Researcher: The target is a proteinase inhibitor I42 chagasin domain-containing protein from Euryarchaeota, possibly just one domain of it, and the binder is a nanobody.

Target sequence: MEITINGFWTTKAGDVDPQQSITTPVSDFRFFYQIRHDSKSRQKVITKIFLDEKEISLVHEWLSNDGKETNFFEIESKYRKPGTHSLKFQIFEPVSAAVDAGPGKMIYETDVFNLIYTE

Starting nanobody: QVQLVESGGGSVQAGGSLRLSCAASGNTSSLYYMGWFRQGPGKEREGVASIFRIVDQKYYTDSVKGRFTISQDNAKNTIYLQMNSLKPEDTAMYFCAGAIRRSVDPDDPDDYDYWGRGTQVTVSS

The two are predicted to dock like this:
Amino acid sequence: MEITINGFWTTKAGDVDPQQSITTPVSDFRFFYQIRHDSKSRQKVITKIFLDEKEISLVHEWLSNDGKETNFFEIESKYRKPGTHSLKFQIFEPVSAAVDAGPGKMIYETDVFNLIYTE
Amino acid sequence: QVQLVESGGGSVQAGGSLRLSCAASGNTSSLYYMGWFRQGPGKEREGVASIFRIVDQKYYTDSVKGRFTISQDNAKNTIYLQMNSLKPEDTAMYFCAGAIRRSVDPDDPDDYDYWGRGTQVTVSS
Repeated sequence: MEITINGFWTTKAGDVDPQQSITTPVSDFRFFYQIRHDSKSRQKVITKIFLDEKEISLVHEWLSNDGKETNFFEIESKYRKPGTHSLKFQIFEPVSAAVDAGPGKMIYETDVFNLIYTE
Repeated sequence: QVQLVESGGGSVQAGGSLRLSCAASGNTSSLYYMGWFRQGPGKEREGVASIFRIVDQKYYTDSVKGRFTISQDNAKNTIYLQMNSLKPEDTAMYFCAGAIRRSVDPDDPDDYDYWGRGTQVTVSS
């Protein structure tokens, strides 16, 4: 299975497509990403999201036959400080079919994306 | 606590149309998914259509593609199901469902957290 995440976006910056670098105020806390894939069947994956190398989110994802899925993550206020931050995504196979199964084998990792908080 | 209330069910001749509505109320800020399930006589509940509300991403089961359209009015916390070209096999109790999860299997009722009481759709030949 080929699988990618090409960036992230926020509606507060007016973006509607993945970007590899975003500049936005520290009040902006919700960001979107899109998983692109060639899966031939519906299956589950797990996405981990890292801000400044710290895991901040783990998302259980259903991949459909449509080749793209959109989801979001939020950054807590204690991590929203002015300056340049790194974002990275990792995608894992789940260890089982259970709804809350943990991450197993890593199948994809992004390059580092930039989040620049102003103020 | 979320409440879901369906409306718009009824009886119609084959080939006809109906529009279902489902209004959500209560603590809806994390109600990211809404959708429609149906249950015919002696059958298990099956998924019909769903919507990931934050980005308007839609799913349809194969038997309704091209005939049914799901839509939403986020200002009213309401979803709609426009049902066209109705067939007798579409006869069922239609249930609105909602989930506070960021991803669901649209065909799995166990992935949904809230349910309406249902509205009956009857399609006669």

What is the site like?

Modeller: It lies mainly on the target's strands, where aromatic F32, W62 and F72 mix with charged R30, K44 and E69. Its loops add residues such as R42, V99 and D100. Every structure and outcome here is a computed prediction, with nothing measured experimentally. Numbering is sequential along each chain, not by an antibody scheme.

Researcher: What does I54L do in the binder's CDR2?

Modeller: It underperforms the starting design in silico. I54 rests against the target's R30, F32 and F72. Leucine's different branching may fit less well there, but the mutant cannot be placed reliably, so its contacts are unknown.

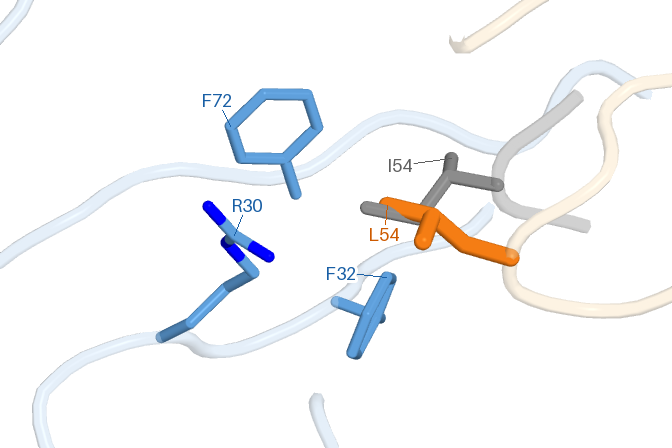
Binder substitution I54L, with the old side chain gray, the new one orange, and target R30, F32 and F72 blue. Throughout, dashed lines are the polar contacts of just the one model drawn; the text follows the consensus of the predictions, so the two can differ.

Researcher: And S103T, in CDR3?

Modeller: That is expected to be a weaker binder. The serine hydrogen-bonds to the backbone of target W62. Threonine keeps the hydroxyl and adds a methyl that may crowd the loop, though there is no dependable pose to confirm this.

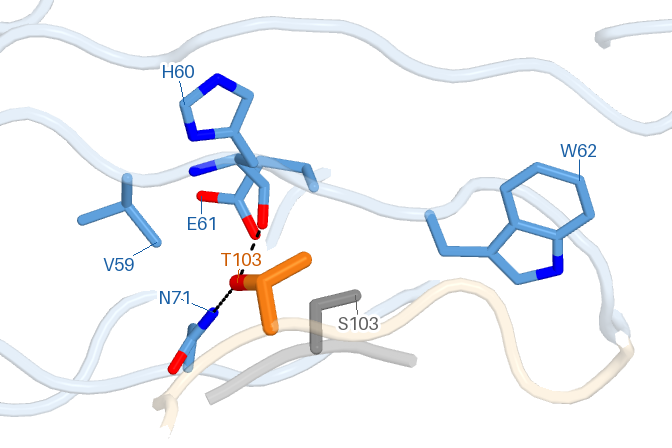
S103T beside target H60, W62 and N71.

Researcher: What about R102Y, next door?

Modeller: It underperforms by a wide margin in silico. R102 lies against target V59 and F72 and hydrogen-bonds with S57, N71 and the F72 backbone. Tyrosine probably cannot match arginine's reach and multiple donors, although the mutant's placement is uncertain.

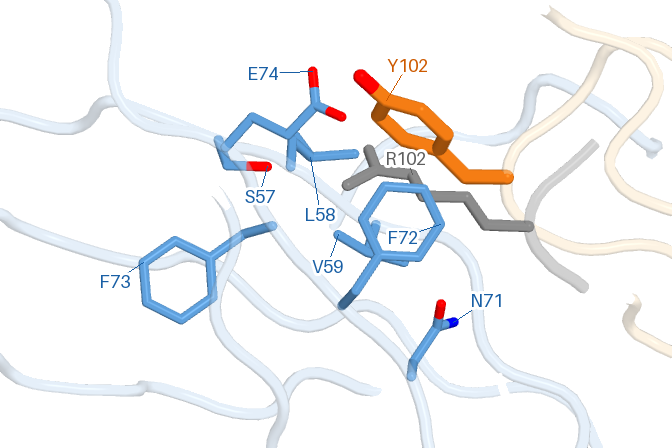
R102Y with target S57, V59, N71 and F72.

Researcher: How does F52K fare in CDR2?

Modeller: This mutant outperforms the start in silico and becomes the best design so far. Phenylalanine packed against target N71 and F72, whereas lysine forms a salt bridge with E69 and a hydrogen bond to the T70 backbone. Nearby contacts also rearrange, but pairing an amine with those two acceptors is the likely benefit.

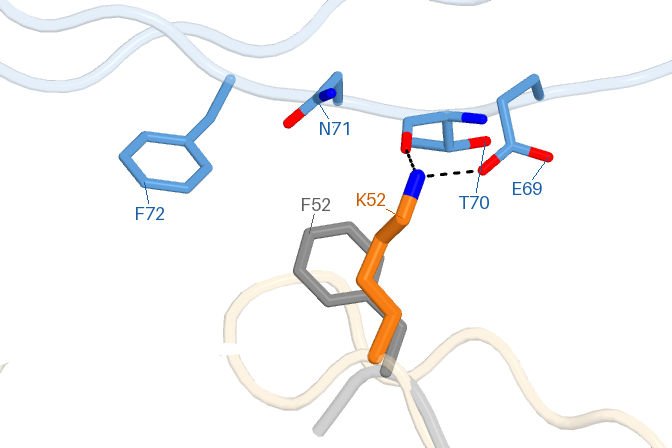
F52K among target E69, T70, N71 and F72.

Researcher: With K52 in place, what does Y59H do in the same loop?

Modeller: It performs about the same in silico, so Y59 stays. Neither ring holds a steady contact with the target in this design, which may be why the swap matters little.

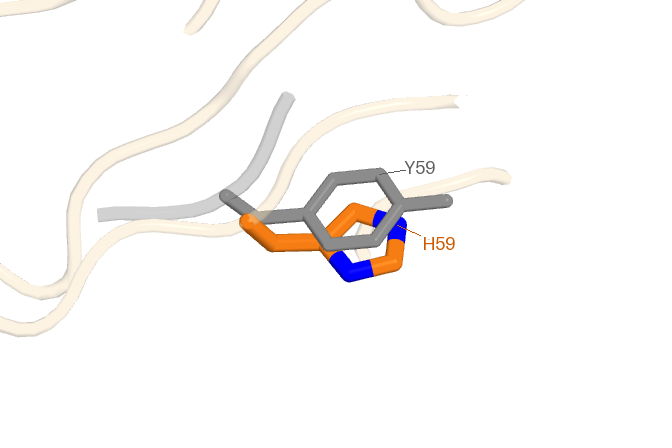
Y59H, with no target residue near enough to draw.

Researcher: What happens with K52Y?

Modeller: A weaker binder is expected. Tyrosine hydrogen-bonds to target N71 and lies against N71 and F72, but gives up lysine's links to E69 and T70. Aromatic packing seems a poor exchange for them.

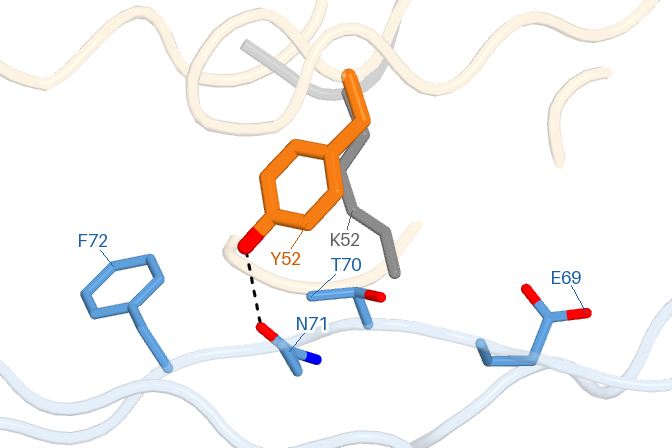
K52Y facing target E69, T70, N71 and F72.

Researcher: And I54R, two residues along?

Modeller: It underperforms in silico. Arginine preserves isoleucine's contact with target F72 but brings a positive charge close to target R30, so repulsion is a plausible cause.

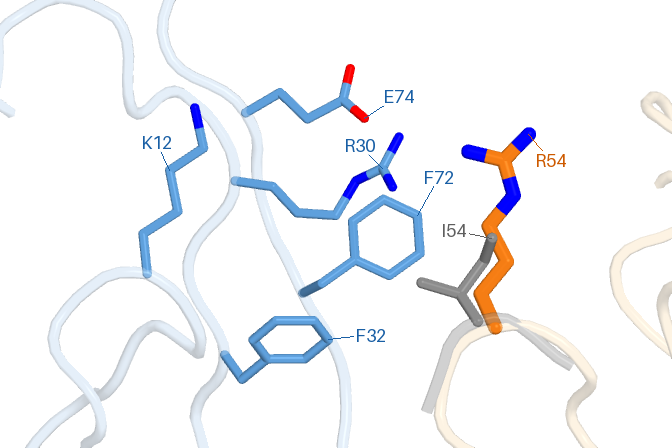
I54R near target R30, F32, F72 and E74.

Researcher: Back in CDR3, what about S103D?

Modeller: Predicted binding is essentially unchanged, and serine is retained. Both side chains sit against target H60, and the added carboxylate finds no new partner.

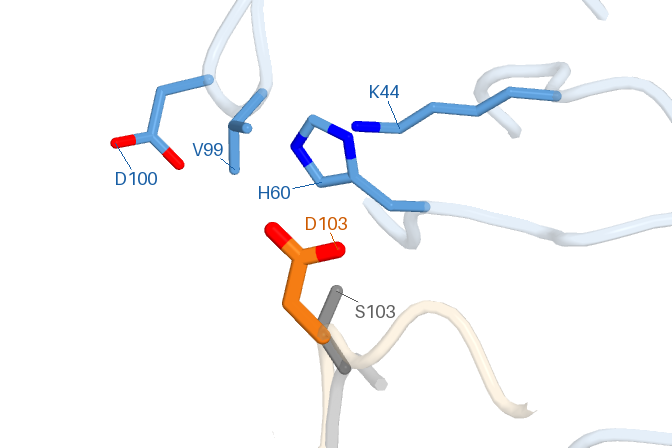
S103D, with the old binder overlaid on the new pose, near target K44, H60, V99 and D100.

Researcher: How does I54Y compare?

Modeller: It comes out level with the best design so far in silico, so isoleucine stays. Tyrosine touches target R30 as well as F72, and the pose shifts. Binder R102 gains a hydrogen bond to target S57, while binder Q57 loses one to T70 and S103 leaves H60. These changes may cancel out.

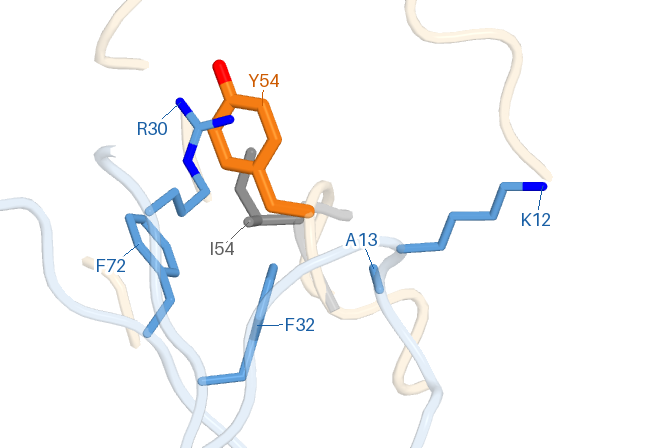
I54Y alongside target R30, F32 and F72.

Researcher: What does V104A do in CDR3?

Modeller: It is expected to be a stronger binder and is carried forward with F52K. Valine only grazes target W62, and alanine only grazes W62 and V99. Elsewhere, binder K52 gains packing against N71 and Q57 loses a hydrogen bond to T70. These contacts do not clearly explain the gain, though a smaller residue might let the loop settle differently.

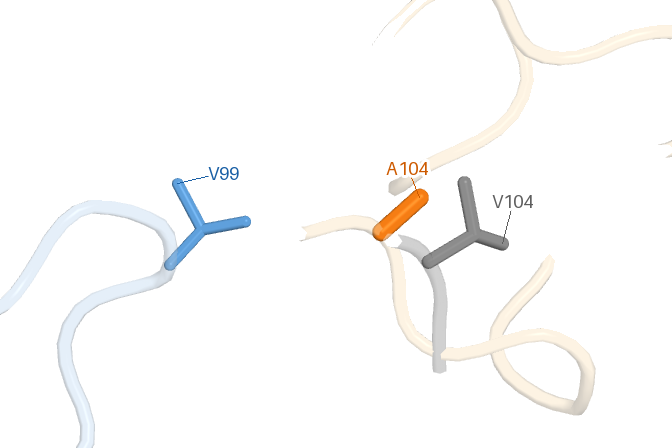
V104A near target V99, with the old binder superimposed on the new pose.

Researcher: How does K52Y behave alongside A104?

Modeller: It underperforms in silico here too. Tyrosine packs against and hydrogen-bonds to target N71, but the E69 salt bridge and T70 backbone bond disappear. Binder Y32 also loses its bond to N71, and Y59, which now reaches the target, loses its S64 contact and its bond to E69.

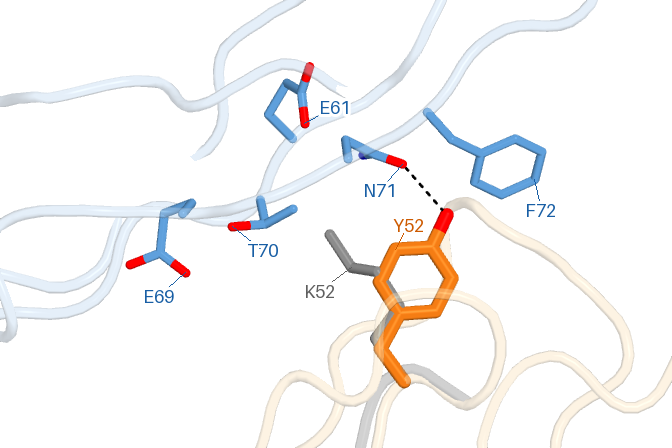
K52Y with target E61, E69, T70, N71 and F72.

Researcher: And S103R?

Modeller: There is no real change in silico, so serine remains. In this design it touches target H60 and V99 and hydrogen-bonds to D100. Arginine keeps the H60 contact and a main-chain bond to W62, and forms a salt bridge with D100, but loses V99. A new charge pair need not bring a net gain.

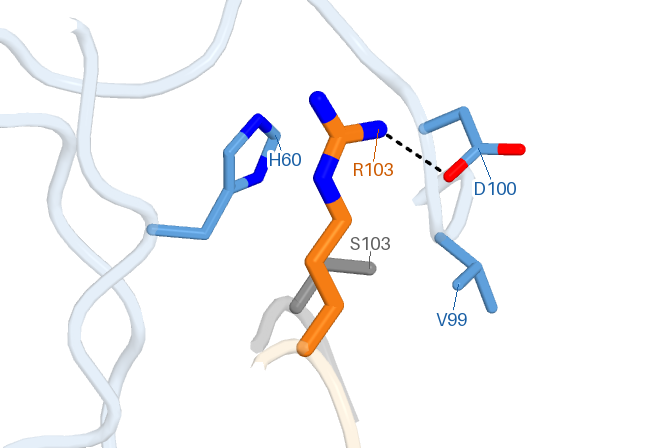
S103R beside target H60, V99 and D100.

Researcher: What about K52F, restoring the starting residue?

Modeller: The reversion is expected to be a weaker binder. Phenylalanine lies against target N71 and F72 without lysine's polar bonds, while binder Y32 loses its bond to N71 and Y59 its hold on E69. Together with the tyrosine mutants, this suggests that lysine helps organize its neighbours.

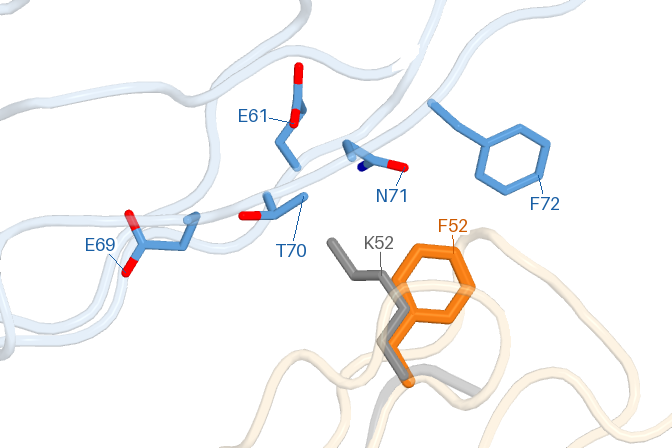
K52F facing target E69, T70, N71 and F72.

Researcher: What does the charge reversal D105R do in CDR3?

Modeller: It outperforms the best design so far in silico and joins F52K and V104A. Aspartate formed a salt bridge with target R42 and touched W62, whereas arginine lies along K44 and W62. Binder Y59 gains contact with W62, and framework D62 now pairs with R42, although binder K65 brings a like charge near it. The extra packing and replacement salt bridge may outweigh that cost.

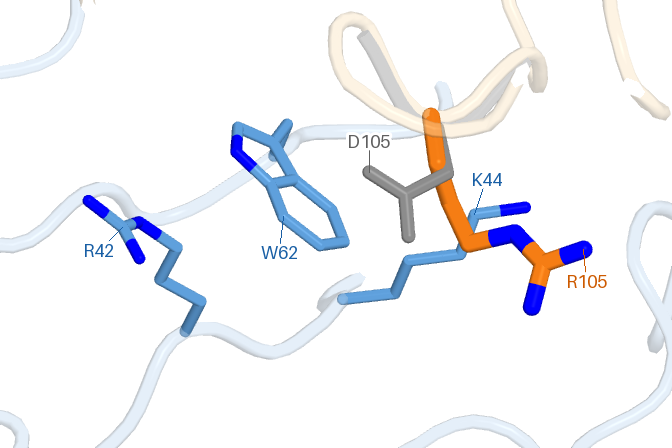
D105R among target R42, K44 and W62.

Researcher: With R105 present, how does I54R fare?

Modeller: It is expected to be a much weaker binder. Isoleucine packs against target R30 and F72. Arginine keeps F72 and gains a salt bridge with E74, but again puts its charge near R30. Despite some new contacts elsewhere, binder D62, S103 and R105 lose their links to R42, D100 and K44 respectively. The repulsion may unsettle the wider interface.

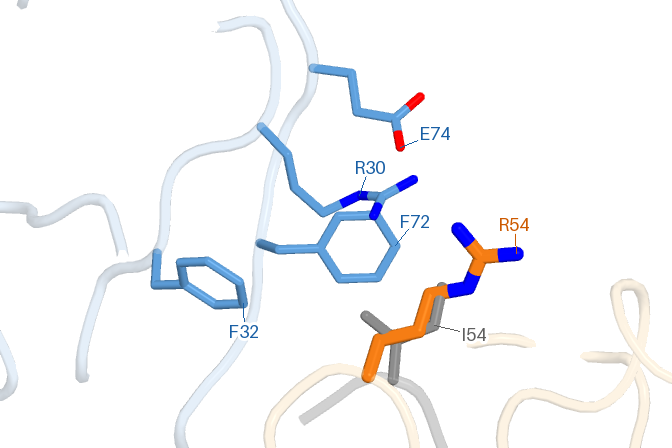
I54R with target R30, F32, F72 and E74.

Researcher: And S103T in this background?

Modeller: In silico, it underperforms. Threonine retains the contacts with target H60 and D100 but loses V99 and a main-chain hydrogen bond to K44. Binder R105 also leaves K44, while D107 gains a salt bridge with R42. Since aspartate and arginine are tolerated in earlier designs, branching next to the backbone is a likelier problem than size.

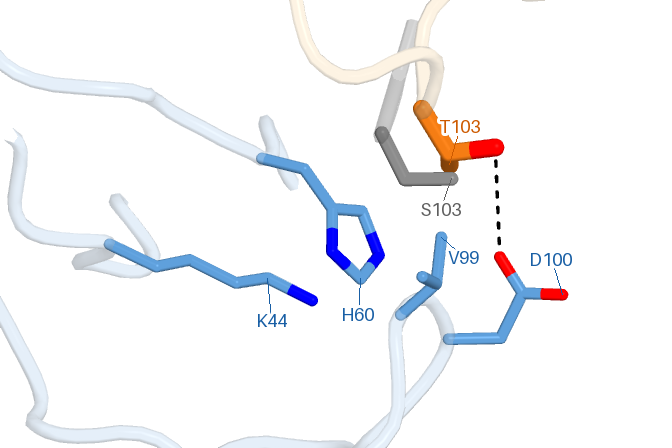
S103T near target K44, H60, V99 and D100.

Researcher: Which design is best overall?

Modeller: F52K/V104A/D105R, which is expected to be a far stronger binder than the start. Confidence in its predicted interface is moderate.

Final sequence: QVQLVESGGGSVQAGGSLRLSCAASGNTSSLYYMGWFRQGPGKEREGVASIKRIVDQKYYTDSVKGRFTISQDNAKNTIYLQMNSLKPEDTAMYFCAGAIRRSARPDDPDDYDYWGRGTQVTVSS

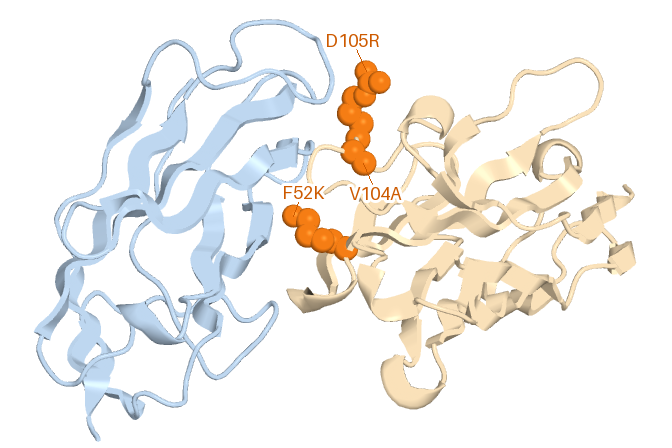
The final complex, with the target pale blue, the binder pale orange and the substituted side chains as orange spheres.

Researcher: So what does this target want from a binder?

Modeller: In CDR2, the predictions favor lysine at 52 to engage target E69 and the T70 backbone, supported by binder Q57 and Y59. They also favor uncharged packing around target F72, supplied by I54 and V55, with tyrosine tolerated at 54.

In CDR3, they favor arginine at 102 against target F72, a residue without beta branching at 103 beside H60 and D100, alanine over valine at 104, and arginine at 105 along K44 and W62. Framework D62 gives target R42 an acidic partner.

They argue against phenylalanine or tyrosine at 52, leucine at 54 and threonine at 103, and most strongly against tyrosine at 102 and arginine at 54, next to the target's R30.